Editing a nanobody against a Frankiaceae transcriptional regulator

The target was a helix-turn-helix transcriptional regulator from Frankiaceae: MTGVTGRLLSLGDVAALLVETSPTGTISRQTADAITRRKGFPDPVTRTAAGRLWDEEQVRAWIAEHRRPPEAPPDTGPLR

The starting nanobody, numbered sequentially along its chain, was: EVQLVESGGGLVQAGGSLRLSCVASGIISDTHFLAWYRQPPGNERDWVATIRRSLEWYADSVKGRFTVSRDNAKNTLYLQMNSLEPEDTATYYCWDDNRRIWGQGTLVTVSS

Folding the sequences together gives this model.
């Protein structure tokens, strides 16, 4: 191997990304584990003795589609 | 009190590019959800893109053409707009969801 172009994520890494979607800034490892087991979450690309590993780009794409950011209320703009 | 000021709007031909900036008057934590919205003439304000830390979200209408980014050292949020279309004509606003504040807006006009 001369270089790895993609990063593999552990469950802990997935949890850290999911925390970024949370307004409270917390997601337990148990909650992250449950999310990774939902139908539609990307399949692990490999398994090690330490656990499942996922492709970073696939996980980020799933997050972009399924963990939507908060929306600004329509009645709080400068036009009011 | 933190204020947000957009800049970089202007007149551009279809197919062109612009980069908008939103400068904050104080430090904005990287944990904030920062967003771009746009209001086309005579229409409601529409969501465009959001960034928080390493995550980015885009409206379907701008995916692949627009990129949101931030420079924490400069307290600045950016929107790179490529392959502009006349339908992108709007006043663009930045929004800090955690502080609940808007910028004043910058007008982008895309001519055919």
């Amino acid at each position: 191997m001369t270089g790895v172009t993609g990063r593999l994520l552990s469950l802990g890494d997935v949890a850290a990304l999911l925390v970024e979607t949370s307004p409270t800034g917390t997601i337990s490892r148990q909650t992250a584990d449950a999310i990774t087991r939902r139908k539609g979450f990307p399949d692990p690309v490999t398994r090690t003795a330490a656990g499942r590993l996922w492709d970073e780009e696939q996980v980020r794409a799933w997050i972009a589609e399924h963990r939507r950011p908060p929306e600004a209320p329509p009645d709080t703009g400068p036009l009011r | 009190e933190v204020q947000l000021v957009e800049s970089g709007g202007g007149l551009v031909q279809a197919g062109g590019s612009l980069r908008l900036s939103c400068v904050a008057s104080g430090i904005i934590s990287d944990t904030h959800f920062l967003a771009w919205y746009r209001q086309p003439p005579g229409n409601e304000r529409d969501w465009v893109a959001t960034i928080r830390r390493s995550l980015e979200w885009y409206a379907d209408s701008v995916k692949g053409r627009f990129t949101v980014s931030r420079d924490n050292a400069k307290n600045t949020l950016y929107l790179q707009m490529n392959s502009l279309e006349p339908e992108d004509t709007a006043t663009y606003y930045c929004w800090d969801d955690n502080r609940r504040i808007w910028g004043q807006g910058t007008l982008v006009t895309v001519s055919s």

All structures and changes in binding described here were predicted by computer, and none was measured in the lab.

1. The first variant combined H32N and F33D in CDR1 with S54A in CDR2. H32 had no steady contact, F33 packed against the target's T21, P69 and P70, and S54 hydrogen-bonded to its E20 and R60 through both side chain and backbone. The variant greatly underperformed the starting design in silico and had no reliable pose. Putting a charge against prolines and removing a bonding hydroxyl were both plausible causes.

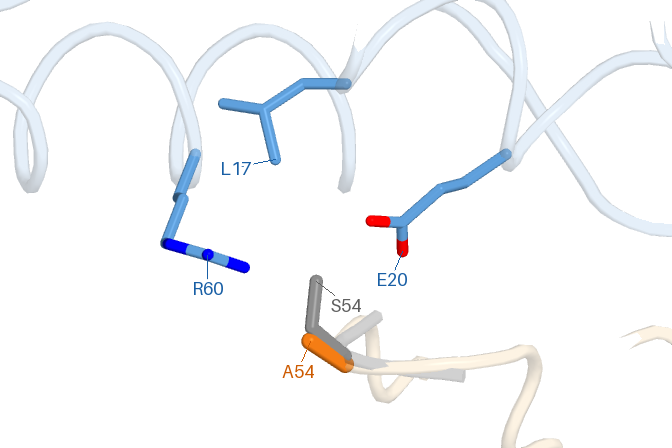
S54A overlaid on the earlier pose near target L17, E20 and R60, with the old side chain gray, the new one orange and target residues blue. The close-ups each come from a single predicted structure, whose polar contacts are dashed; the description keeps to bonds found in a majority of the models.

2. R53D and S54G changed adjacent CDR2 residues: R53 lay against the target's E20, and S54 bonded to E20 and R60. Affinity was expected to fall sharply, and the complex could not be modelled with confidence. Aspartate may have repelled E20, while glycine offered no hydroxyl and could have loosened the loop.

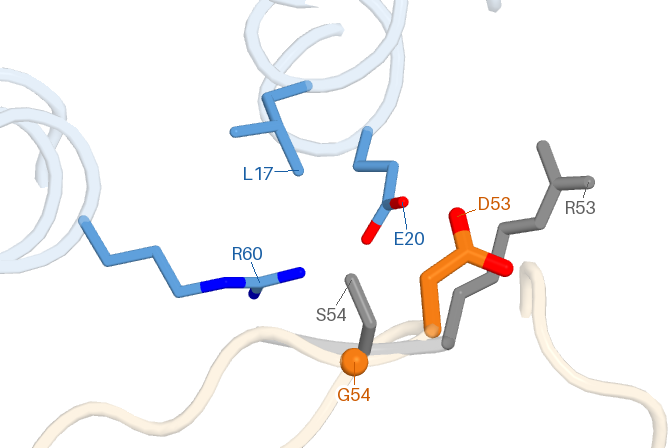
S54G and R53D overlaid on the earlier pose, with target L17, E20 and R60.

3. S54G was next paired with D97T in CDR3, where the aspartate rested on the target's P70. This variant also did far worse in silico, with no dependable placement. Position 53 was untouched, so suspicion fell on the missing serine side chain, although D97T could have contributed.

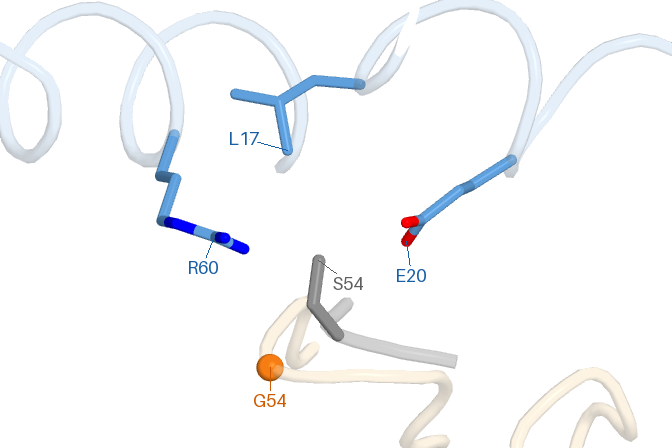
S54G beside target L17, E20 and R60.

4. R53Q, L55F and W95V came together. R53 touched the target's E20, L55 nestled among E20, T21 and I63, and W95 in CDR3 covered A72 and P73. The edits were expected to reduce affinity greatly and left the pose uncertain. Glutamine removed a charge, phenylalanine may have fitted poorly between the helices, and valine offered much less surface than tryptophan.

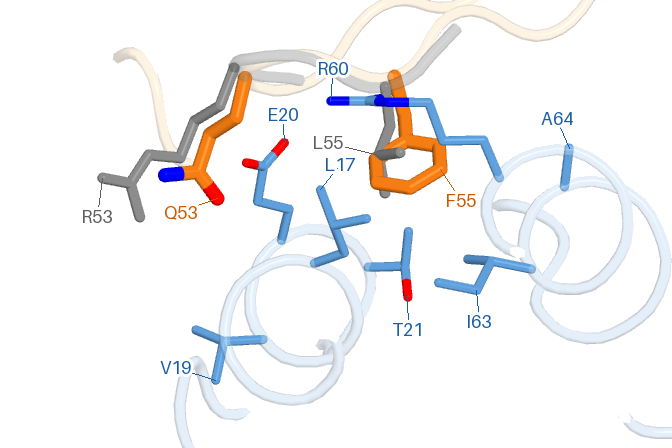
L55F and R53Q among target L17, V19, E20, T21, R60, I63 and A64.

5. R52N, R53K and E56R all fell in CDR2. R52 hydrogen-bonded to the backbone of the target's V19, E20 and S22, R53 lay against E20, and E56 only grazed A64. The variant outperformed the starting design in silico and became the current lead.

N52 kept a backbone bond only to E20, while K53 and R56 made the same contacts as their predecessors. The binder's L55 gained a backbone bond to E20, and S54 lost its side-chain bond to R60. These contacts did not clearly explain the gain, though removing a negative charge in the loop facing E20 may have helped.

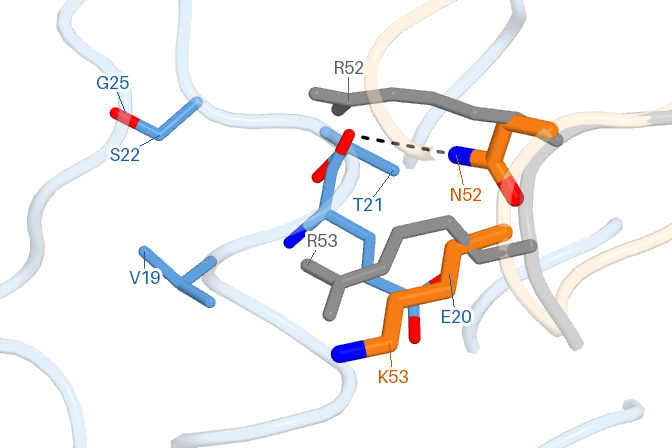
R52N and R53K with target V19, E20, T21, S22 and G25.

6. S54M and R100K were made on the new lead, where S54 still bonded to the target's E20 and R60, and R100 in CDR3 merely brushed E71 and P73. Predicted affinity dropped steeply, and no convincing pose emerged. Since R100K was a conservative edit at a marginal contact, the likelier cause was the longer, nonpolar methionine.

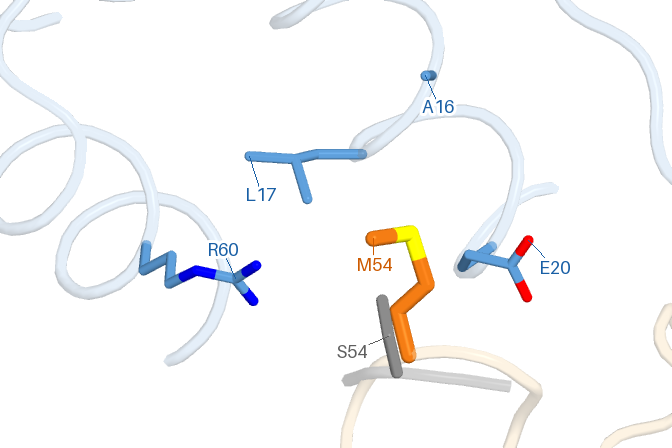
S54M near target A16, L17, E20 and R60.

7. N52R restored the original arginine, alongside L55M. N52 had bonded to the backbone of the target's E20, and L55 had touched E20 and I63. The pair was expected to enhance affinity, and this variant became the current lead, carrying K53 and R56 forward.

R52 again reached the backbone of V19, E20 and S22, and S54 regained its side-chain bond to R60. M55 packed against L17 and A64 as well as E20 and I63. Arginine's reach probably suited the exposed backbone at the helix end, while flexible methionine could settle between the two helices. Neither edit was tested alone.

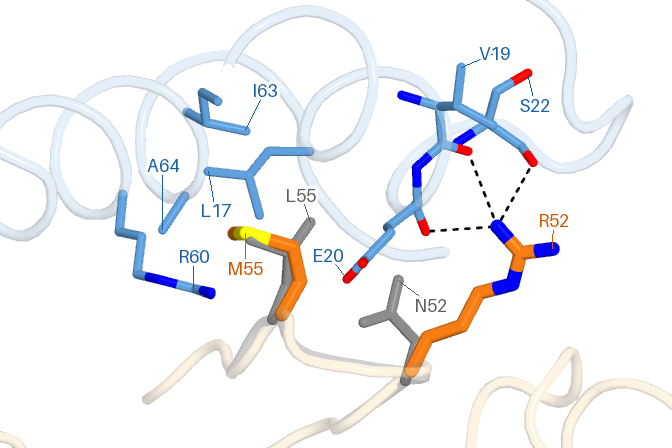
L55M and N52R with target L17, V19, E20, S22, R60, I63 and A64.

8. T50S, R52G and Y58F were three CDR2 edits. T50 sat on the target's P69, R52 held the backbone around E20, and Y58 lightly touched R68. The variant underperformed the current lead by a wide margin in silico.

S50 still met P69, but G52 hardly reached E20 and F58 had no steady contact. K53 gained a backbone bond to E20, while the binder's W47, D97 and R100 lost their contacts with R68, P70 and P73. Losing the hydrogen bonds from position 52 may have unsettled the wider interface.

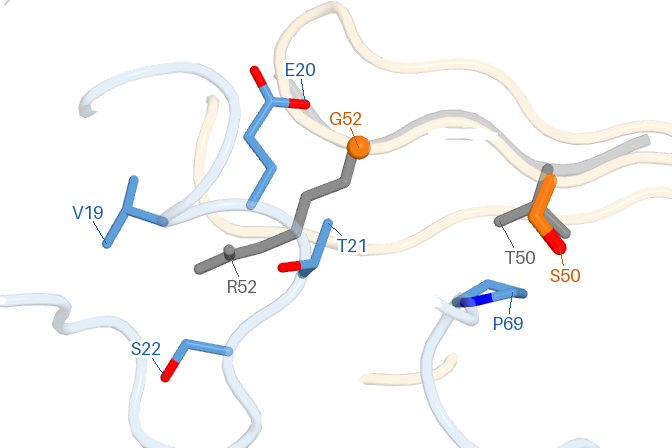
R52G and T50S beside target V19, E20, T21, S22 and P69.

9. F33N, K53R and D97F replaced residues touching the target's P69 and P70, its E20, and its P70, respectively. A large reduction in affinity was expected, and the pose was unreliable. Arginine had already been accommodated at position 53 in the starting design, which pointed toward the lost ring at 33 or the added bulk at 97.

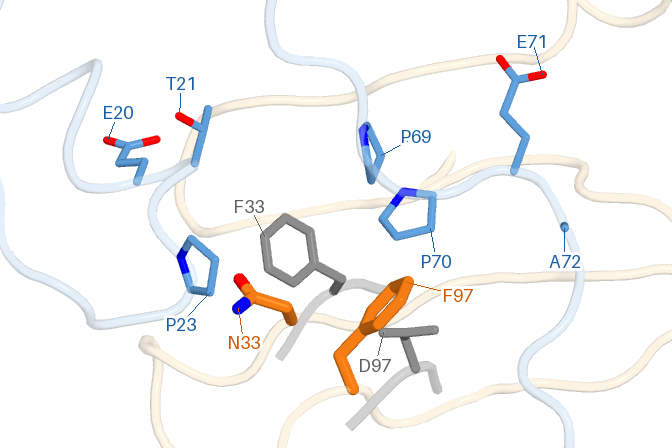
F33N and D97F with target E20, T21, P23, P69, P70, E71 and A72.

10. R52N and S54Y altered two residues that hydrogen-bonded to the target's E20, with R52 also reaching V19 and S22, and S54 reaching R60. In silico, the variant fell far below the current lead and found no confident placement. An earlier lead had tolerated N52, so tyrosine was the stronger suspect, probably holding its hydroxyl too far out to replace serine's.

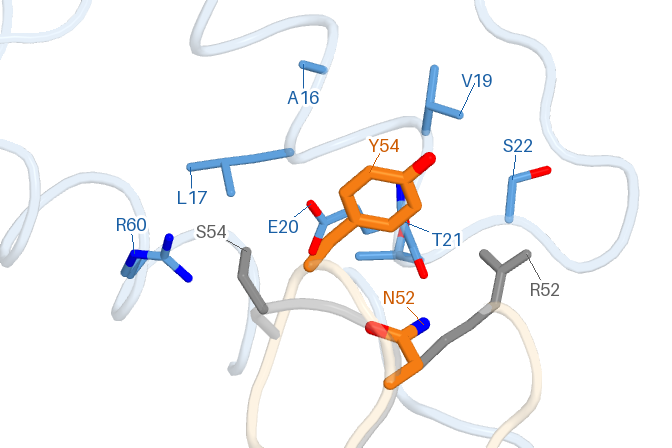
S54Y and R52N overlaid on the earlier pose, with target A16, L17, V19, E20, T21, S22 and R60.

11. S54T and D97E changed the serine bridging the target's E20 and R60 and the aspartate resting on its P70. Affinity was expected to stay about the same, and the current lead was kept. T54 reproduced the serine's hydrogen bonds and E97 still met P70, although the binder's W102 lost its bond to the backbone of T76. Threonine apparently served because it also holds a hydroxyl close to the backbone.

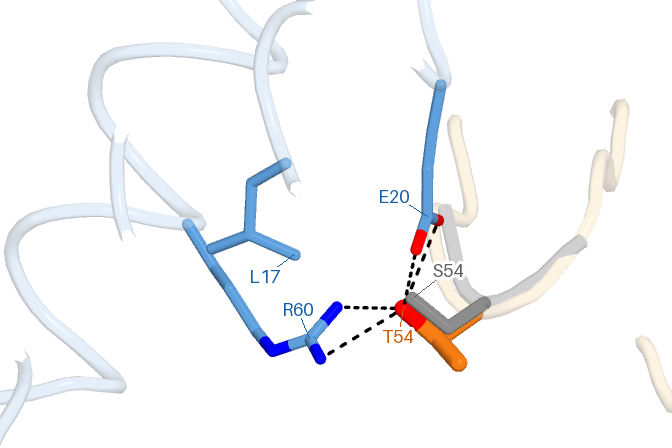
S54T with target L17, E20 and R60.

12. F33W enlarged the ring lying on the target's P69 and P70, and S54N replaced the serine bonded to E20 and R60. The variant underperformed badly in silico, without a trustworthy pose. Asparagine can form hydrogen bonds, but perhaps not with the geometry needed here, and tryptophan may have crowded the prolines.

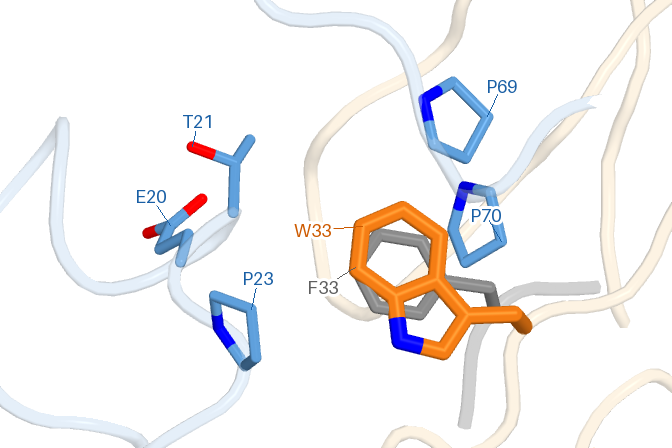
F33W near target E20, T21, P23, P69 and P70.

13. R52N, K53G and S54A shortened three consecutive side chains, all in contact with the target's E20. They were expected to reduce affinity substantially, and the binding mode became uncertain. Together they removed two positive charges and a hydroxyl, probably leaving too little to hold the glutamate.

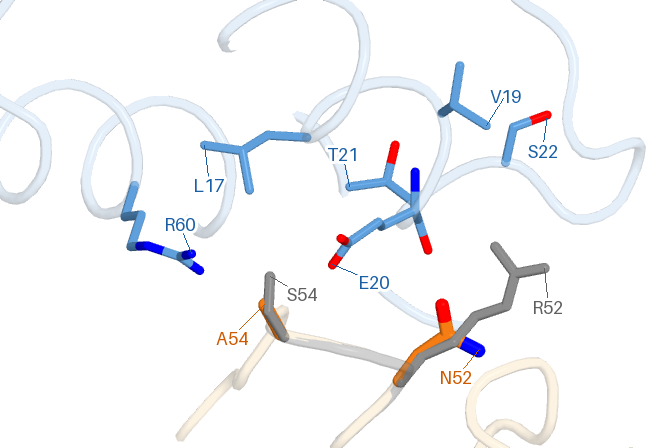
R52N and S54A overlaid on the earlier pose, with target L17, V19, E20, T21, S22 and R60.

14. F33W was tried with K53N, changing the ring on the target's P69 and P70 and the lysine beside its E20. The computed result was far poorer than the current lead's, with no secure pose. S54 was intact this time, so either the larger ring or the loss of a long, positive side chain could have been responsible.

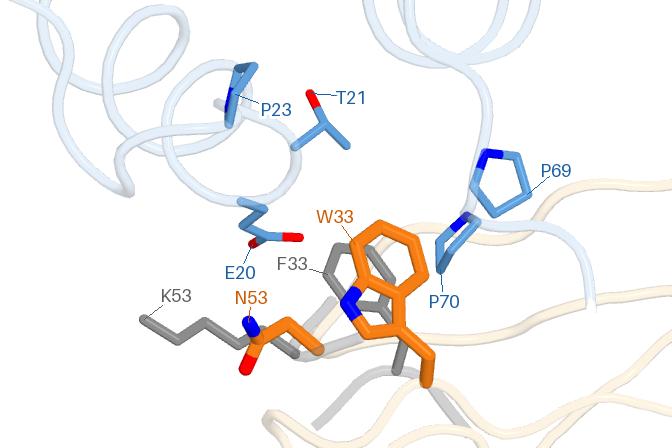
F33W and K53N with target E20, T21, P23, P69 and P70.

15. M55K and W95F edited two packing residues. M55 lay among the target's L17, E20, I63 and A64, and W95 covered A72 and P73. Predicted affinity fell heavily, and the nanobody could not be placed reliably. Lysine would have brought a charge into a largely nonpolar patch, and phenylalanine would have covered less of the target's loop.

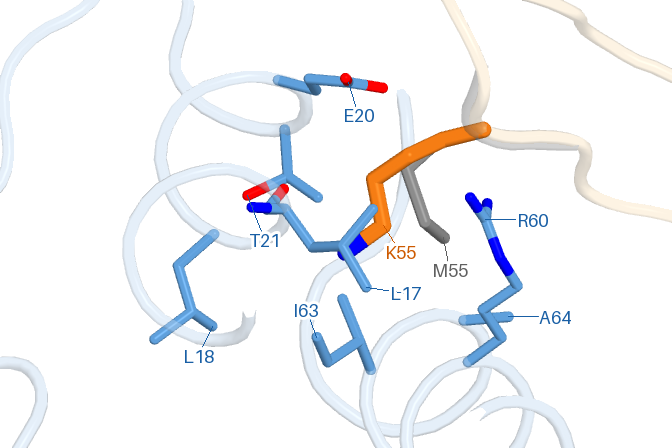
M55K overlaid on the earlier pose, among target L17, L18, E20, T21, R60, I63 and A64.

16. F33S, K53L and D97W changed both residues on the target's P70 and the lysine against its E20. This variant greatly underperformed in silico and gave no credible pose. A new ring at 97 apparently could not make up for losing the ring at 33 and the charge at 53, and may itself have been too bulky.

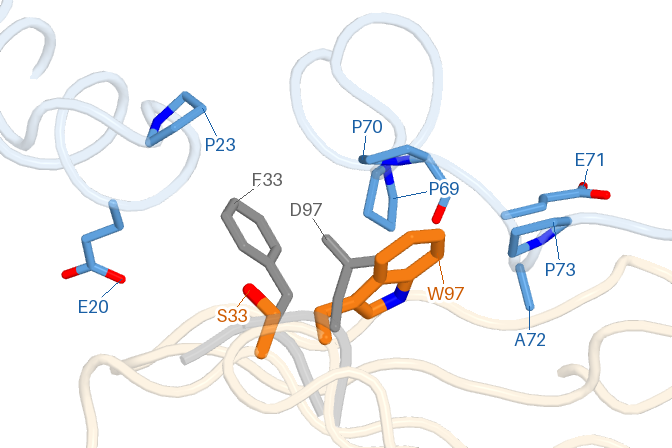
F33S and D97W with target E20, P23, P69, P70, E71, A72 and P73.

The best design overall was variant 7, which differed from the start by R53K, L55M and E56R. It had a confidently modelled interface and was expected to bind far better than the starting nanobody. Its sequence was: EVQLVESGGGLVQAGGSLRLSCVASGIISDTHFLAWYRQPPGNERDWVATIRKSMRWYADSVKGRFTVSRDNAKNTLYLQMNSLEPEDTATYYCWDDNRRIWGQGTLVTVSS

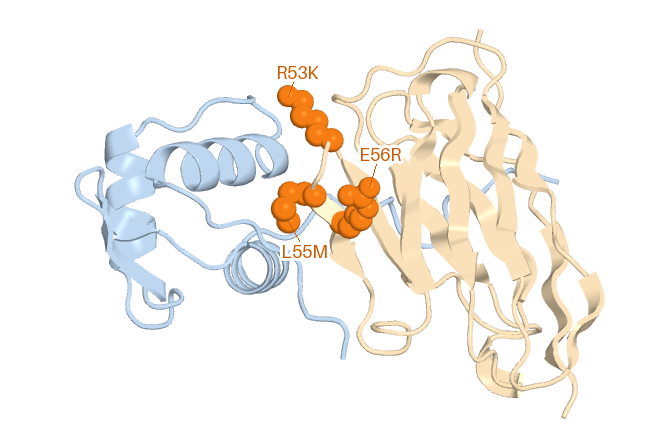
The final complex, with the target pale blue, the binder pale orange and the side chains that differ from the start as orange spheres.

The predictions favored a CDR2 built around the target's E20. That meant arginine at 52 to bond to the backbone at the helix end, a long positive residue at 53, and serine or threonine at 54 to bridge E20 and R60. Methionine at 55 suited the nonpolar patch of L17, I63 and A64. R56 was part of the best design, though it made little contact.

Along the target's proline-rich loop, the models favored aromatic surfaces: the binder's F33 on P69 and P70, W57 on P69, W95 on A72 and P73, and the framework's Y37, W47, Y93 and W102 along the stretch from R68 to P78. Of these, only F33 and W95 were edited. Position 97 accepted either acidic residue.

Because edits always came in groups, the warnings remain inferences. The predictions argued against losing the short hydroxyl side chain at 54, placing glycine at 52, removing the positive charge at 53, putting a ring or a charge at 55, replacing F33, shrinking W95, or adding an aromatic at 97.